# Side-chain swaps in a minibinder for an MmcQ/YjbR family protein

The target was an MmcQ/YjbR family DNA-binding protein.

Target sequence: MTGDEIRKIAFKIASQLPKSELDYPFGEDIPVFKVLGKVFMLSFDLQGQKVINLKVQPEHGEMLRDVYPSIRVGYHMNKRHWISVYEAEQIDANFIQDLVETSYELVSKTLTKAQKQILAIHQHT

Starting binder sequence: MTFREQFLQFMGEEFDEQLFAWFAEYQALKEILDNYGDQLSEERREEIRRQMKMYSKKIMDFFLGL

Co-folded model of the target and the binder:
Amino acid sequence: MTGDEIRKIAFKIASQLPKSELDYPFGEDIPVFKVLGKVFMLSFDLQGQKVINLKVQPEHGEMLRDVYPSIRVGYHMNKRHWISVYEAEQIDANFIQDLVETSYELVSKTLTKAQKQILAIHQHT
Amino acid sequence: MTFREQFLQFMGEEFDEQLFAWFAEYQALKEILDNYGDQLSEERREEIRRQMKMYSKKIMDFFLGL
Repeated sequence: MTGDEIRKIAFKIASQLPKSELDYPFGEDIPVFKVLGKVFMLSFDLQGQKVINLKVQPEHGEMLRDVYPSIRVGYHMNKRHWISVYEAEQIDANFIQDLVETSYELVSKTLTKAQKQILAIHQHT
Repeated sequence: MTFREQFLQFMGEEFDEQLFAWFAEYQALKEILDNYGDQLSEERREEIRRQMKMYSKKIMDFFLGL
């Protein structure tokens, strides 16, 4: 998949998640998805290539970086918990969906009890 | 709540002093355009937009390790 295709799928999935909001705190070129105020995905335009940063479990992130040359450490973020996803032919839509949903889930686990109750309510609307 | 505290809640464990400094500069410039943009020359507006893009690039490079 191209970087544009990866971004298109990732944005579609992210926008459908409960209480997911798109914001531009760093300008129009850096879309940021958050769940109840907490960042779970960032998007960048690196010289025409779209790149996505996502949260991961450390051991999963290590395995992904070992297997996929297009998956790199999210530097200056918590290196063990974040990856950067570049374009690659070996990446498909289901793979991107799983990564985005997993990032959202990991960030959602850090929410307060009250915030988690808000998410449960919106899953039924 | 301070601007810095709001940014800390937003970024959580990803908070960084340099990132906050670039974010704060970006927001100050955006505020000038939003509140006083129609009182500025086009040349001055373009200069502010160039500076905002510079900070956005610094922020991108930070998150990608460039």

All structures and effects on binding described here came from computational prediction, and none from laboratory measurement.

## Variant 1: E14D and F63M

The E14D and F63M variant was predicted to bind far less avidly than the running best, at this point the starting design. In a binder loop, E14 had touched target M77 and hydrogen-bonded to W82 and the N78 backbone. On binder helix 3, F63 had rested against target F26, L42, F44 and M77.

Aspartate has a shorter reach than glutamate, and methionine lacks phenylalanine's flat ring. Either could have mattered, but the model gave no reliable complex to inspect. Neither swap was kept.

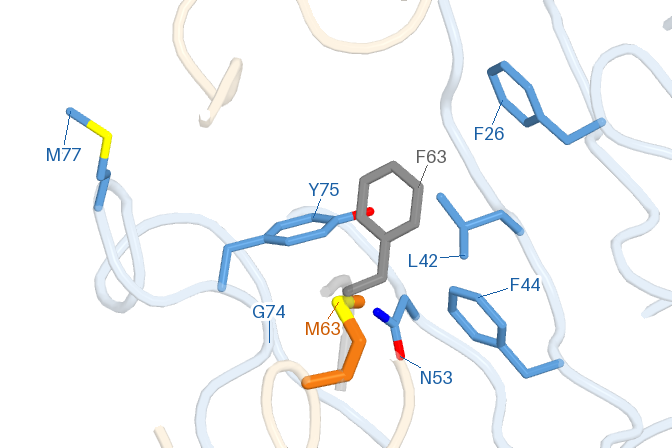
F63M beside target F26, L42, F44 and M77, with the old side chain in gray, the new one in orange and target residues in blue. Only one of the repeated predictions is pictured each time, with dashes for its possible hydrogen bonds; only those that persist from model to model count as bonds in the text.

## Variant 2: F7Y and F62T

With F7Y and F62T, the binder was expected to bind much less tightly. F7 on helix 1 had contacted target F26, and F62 on helix 3 had leaned on target H76. The variant's placement was uncertain, but an added hydroxyl near a nonpolar contact could have been costly, as could replacing a ring with small, helix-disfavoring threonine. The starting design stayed.

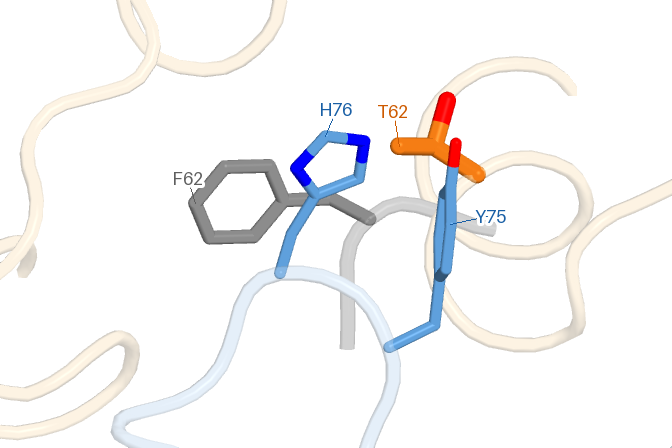
F62T next to target Y75 and H76.

## Variant 3: I59M and L64I

When I59M and L64I were introduced into the running best, predicted binding weakened. Both lay on helix 3. Binder I59 had touched target F26 and I30, whereas M59 touched only F26. Binder I64 kept the leucine's contacts with target F44 and L46 but lost V51.

Nearby, binder M60 and L66 lost target L46, and binder F63 lost target M77. Isoleucine branches closer to the backbone than leucine, which may have unsettled this end of the helix, although the swaps were not tested separately. The pair was dropped.

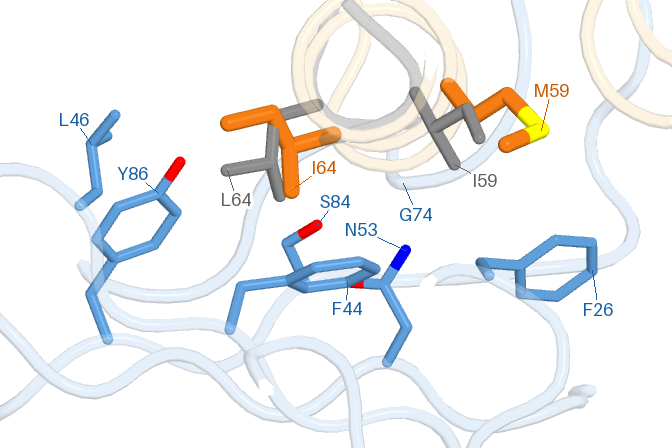
L64I and I59M with target F26, F44 and L46.

## Variant 4: F10M and Q27I

F10M and Q27I made the design a far looser binder in the prediction. F10 on helix 1 had nestled among target P25, F26, V32, K34 and V39, while Q27 on helix 2 had hydrogen-bonded to the target P25 backbone. An isoleucine side chain cannot make that bond, and methionine would fill the space differently. No dependable structure emerged to distinguish these explanations, and the running best was unchanged.

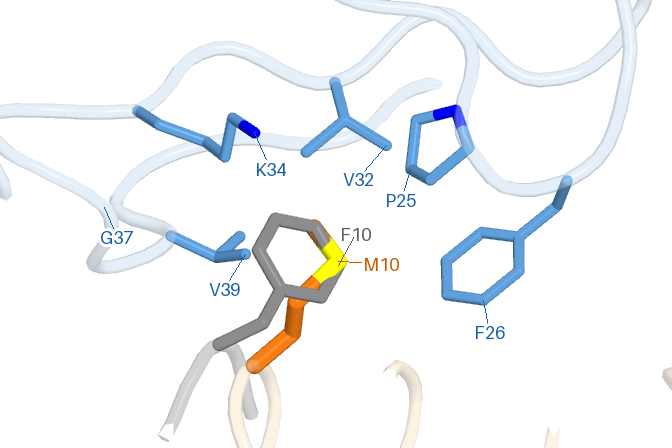
F10M among target P25, F26, V32, K34 and V39.

## Variant 5: F62M and F63S

Computed binding strength for the F62M and F63S variant was far lower than for the running best. These neighboring helix 3 rings had covered target H76 and the nonpolar patch around target F26, L42 and F44. Small, polar serine would probably leave much of that patch bare, though the model could not place the variant with confidence. Both swaps were set aside.

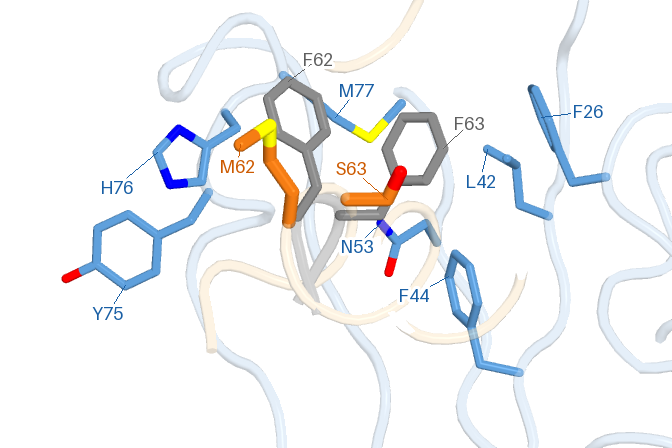
F63S and F62M laid onto the earlier design's pose, near target F26, L42, F44 and H76.

## Variant 6: E13V and F23Q

The E13V and F23Q variant was predicted to bind much less avidly than the running best. Binder loop residue E13 had only grazed target N78, but F23 on helix 2 had pressed against target P25 and F26. Aromatic rings pair well with proline and with each other, so the polar glutamine was a plausible cause. Without a trustworthy complex this remained an inference, and neither swap was retained.

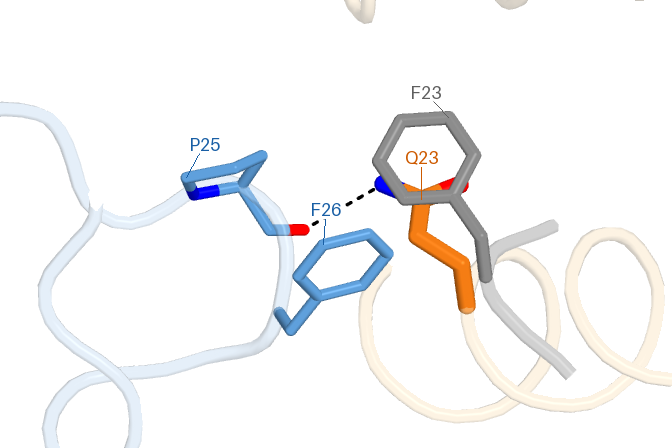
F23Q beside target P25 and F26.

## Variant 7: E14D and F63I

With E14D and F63I, the binder was expected to bind far less tightly, and the pair was discarded. The swaps shortened the loop acid that had bonded to target W82 and removed the ring that had met target F26, L42 and F44. No clear binding arrangement resulted. Hydrophobicity alone may not have sufficed at binder position 63, but this variant shared E14D with variant 1, so the cause was still ambiguous.

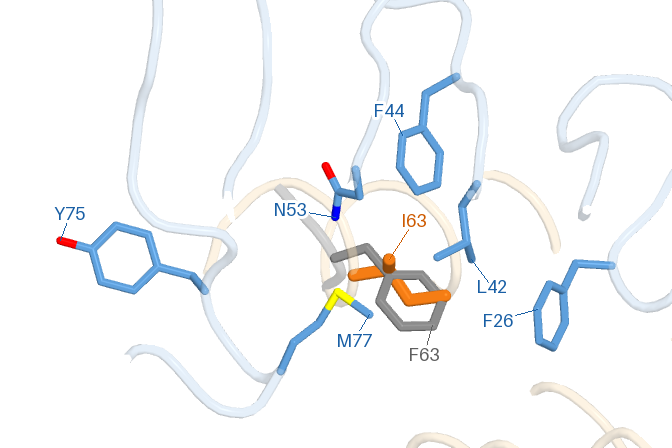
F63I superimposed on the earlier design's pose, with target F26, L42, F44 and M77.

## Variant 8: F63W and G65L

When F63W and G65L were introduced, modelled binding weakened sharply. Tryptophan kept binder position 63 aromatic but may have been too bulky beside target L42 and F44. G65, in the binder's final loop, had just brushed target Y75 and H76, and leucine there would add bulk and restrict the backbone. The new contacts could not be read reliably, and the starting design remained.

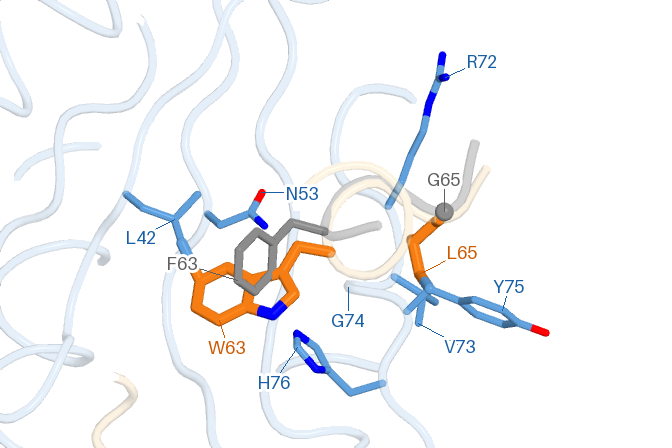
F63W and G65L near target L42, N53, Y75 and H76.

## Variant 9: Q27I and F62L

Q27I and F62L were predicted to make a much looser binder than the running best. They removed the amide that had bonded to the target P25 backbone and the ring that had lain against target H76. Both variants carrying Q27I lacked a convincing complex, consistent with a useful hydrogen bond, though each had a second swap. Neither change was carried forward.

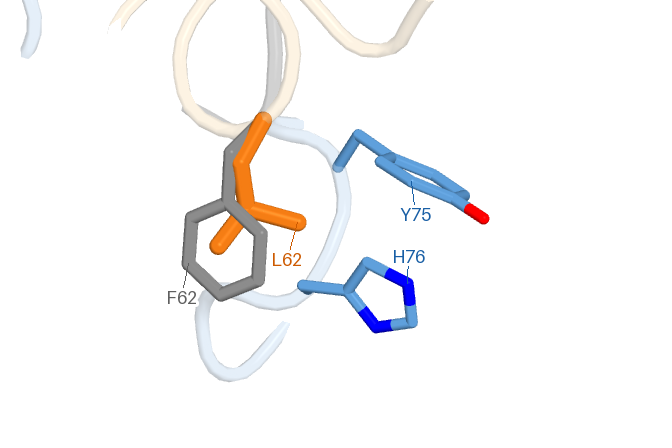
F62L alongside target Y75 and H76.

## Variant 10: S56W and M60F

Predicted binding strength for the S56W and M60F variant fell far below that of the running best. On helix 3, S56 had hydrogen-bonded to the target F26 backbone, and M60 had touched target F44 and L46. Tryptophan removed the serine hydroxyl, and two rigid rings may have crowded a close-fitting surface. The model left the binder's position unresolved, and the swaps were dropped.

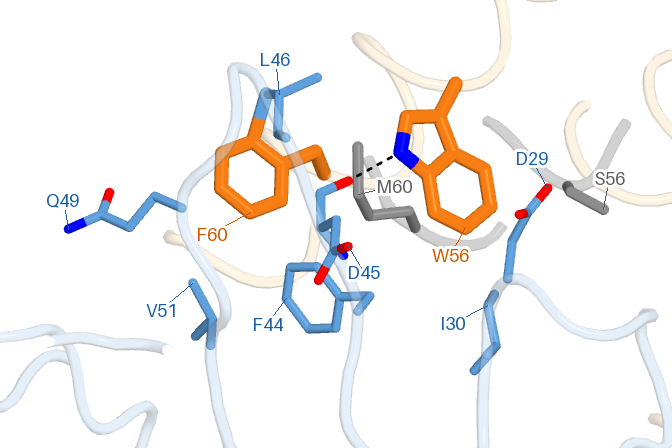
M60F and S56W with target D29, I30, F44 and L46.

## Variant 11: F10I and F23K

The F10I and F23K variant was expected to bind far less avidly than the running best. Both binder rings, on helices 1 and 2, had contacted target P25 and F26. Lysine would bring a charge to that nonpolar surface, and isoleucine's early branch might fit poorly at position 10. No credible complex was available to separate the effects, so the starting design stood.

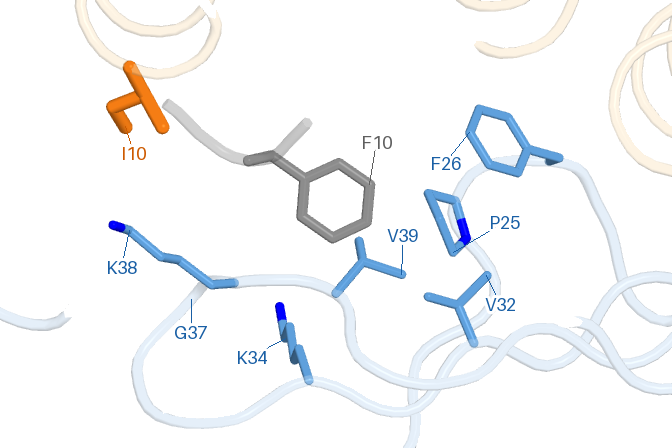
F10I overlaid on the earlier design's pose, among target P25, F26, K34 and V39.

## Variant 12: Y26R and G65E

With Y26R and G65E, the binder was predicted to bind much less tightly. Binder Y26 on helix 2 had lain over target F26 and G27, where glycine leaves room for a flat ring to approach the backbone. Flexible, charged arginine may have covered this poorly, or glutamate may have been unwelcome near target Y75 and H76. The bound geometry was uncertain, and neither swap was kept.

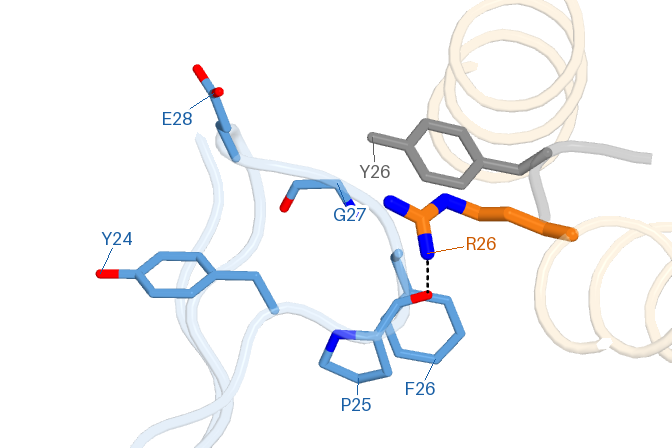
Y26R beside target P25, F26, G27 and E28.

## Variant 13: F10L and I59M

When F10L and I59M were introduced, predicted binding improved greatly. On helix 1, L10 retained target P25, F26, K34 and V39, lost V32, and gained a hydrogen bond between its own backbone and that of V39. Binder Q9 also reached target G37. Leucine, smaller than phenylalanine, may have let the two backbones draw closer. Methionine and isoleucine had accompanied losses here, but their shapes and partner swaps differed.

On helix 3, M59 again touched target F26 without I30, and binder M60 lost target L46. The gained contacts thus pointed toward F10L, although it was never isolated. Both swaps entered the new running best.

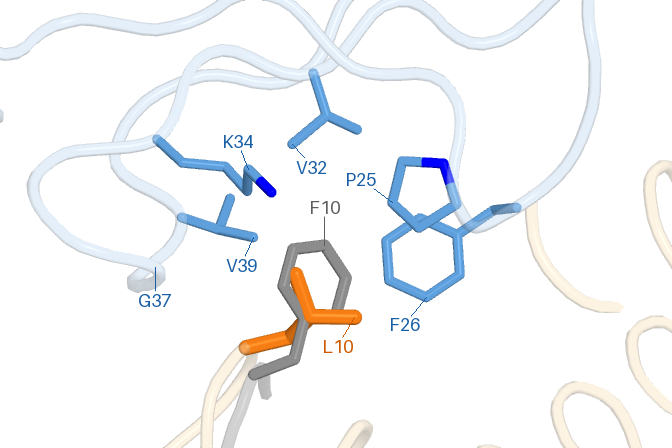
F10L among target P25, F26, K34, G37 and V39.

## Variant 14: D16M and F62Y

D16M and F62Y were computed to make a far looser binder than the new running best. Binder loop residue D16 had made only glancing contact with target Y75, while F62 now lay against both Y75 and H76. The extra hydroxyl may have lacked room, or losing aspartate may have altered the loop. The structure was too uncertain to say, and variant 13 remained the running best.

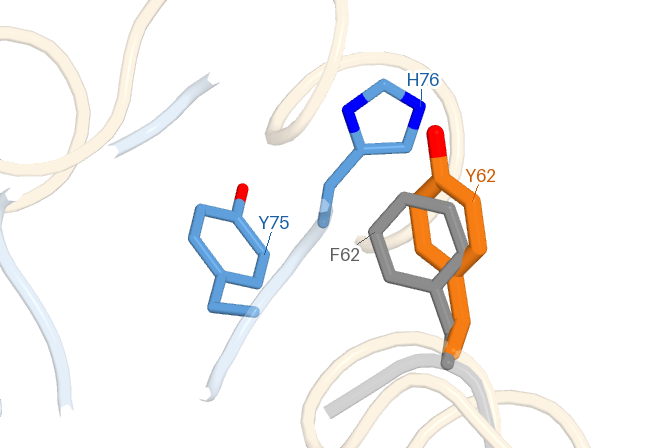
F62Y laid onto the earlier design's pose, beside target Y75 and H76.

## Variant 15: F3Y and E14D

Predicted binding strength for the F3Y and E14D variant was higher than for the running best. In that design, binder E14 had touched target Y75 and W82, with a backbone hydrogen bond to Y75. D14 kept these and added a salt bridge to target K55, a hydrogen bond to W82, and both packing and a backbone hydrogen bond with H76. Binder E13 also paired with K55.

The shorter acid plausibly seated the loop more snugly. Position 3 on helix 1 made no consistent target contact before or after, though an indirect contribution was possible. The result suggested that losing F63 had hurt variants 1 and 7, although E14D had a different background there. Both swaps were carried forward.

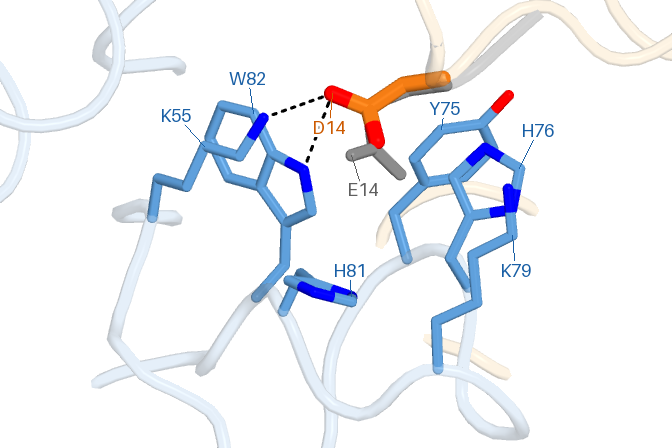
E14D with target K55, Y75, H76 and W82.

## Variant 16: F23P and S56D

The F23P and S56D variant was predicted to bind far less avidly than the running best. Proline removed the ring that had met target P25 and F26, and could have distorted helix 2. On helix 3, a charged aspartate would be a poor stand-in for the serine hydroxyl at the target F26 backbone. No reliable complex supported either explanation over the other, and the pair was dropped.

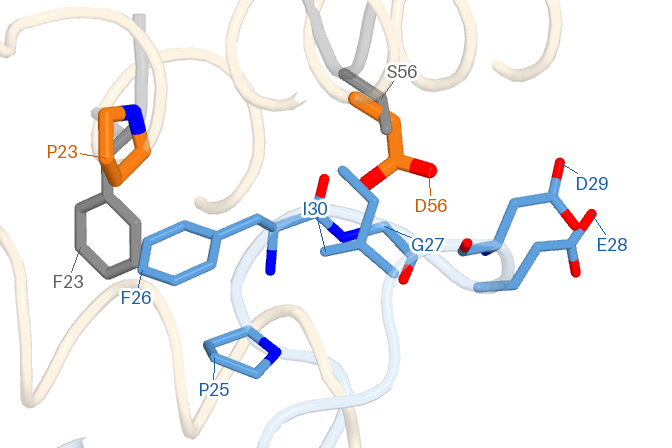
F23P and S56D superimposed on the earlier design's pose, near target P25, F26, G27 and E28.

## The overall best design

Variant 15, carrying F3Y, F10L, E14D and I59M, ranked best and was predicted to bind far more tightly than the start.

Final sequence: MTYREQFLQLMGEDFDEQLFAWFAEYQALKEILDNYGDQLSEERREEIRRQMKMYSKKMMDFFLGL

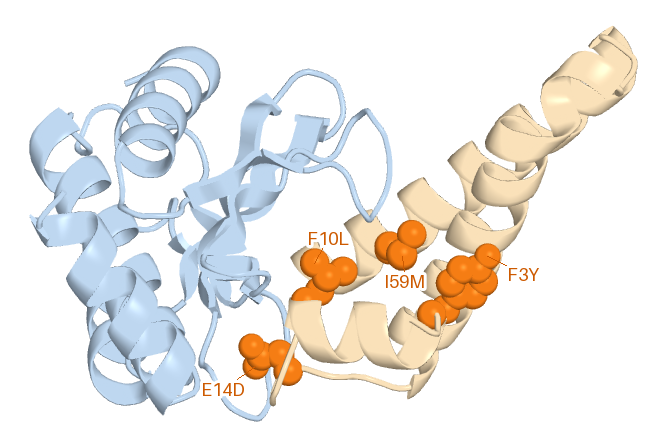
The final complex, with the target in pale blue, the binder in pale orange and side chains that differ from the start as orange spheres.

## What this target wants from a binder

The predictions favored a nonpolar cradle around target F26, built from binder F7, L10, F23, Y26, M59 and F63. Binder Q27 and S56 supplied neutral hydrogen-bonding side chains for the backbone of that target loop, and leucine at position 10 accompanied a backbone bond to target V39. Along helix 3, hydrophobic M60, F63 and L64 together covered target L42, F44, L46 and V51, while F62 met target Y75. Acidic binder residues suited target K55, with the short D14 also engaging target Y75, H76 and W82.

Because swaps came in pairs, the warnings are tentative. The predictions disfavored variants that replaced binder F62 or F63, even with other aromatics, or that put polar residues or proline at position 23. They also argued against charge at binder position 26, loss of the hydrogen-bonding groups at 27 and 56, added bulk at 56 and 60, and isoleucine at 64.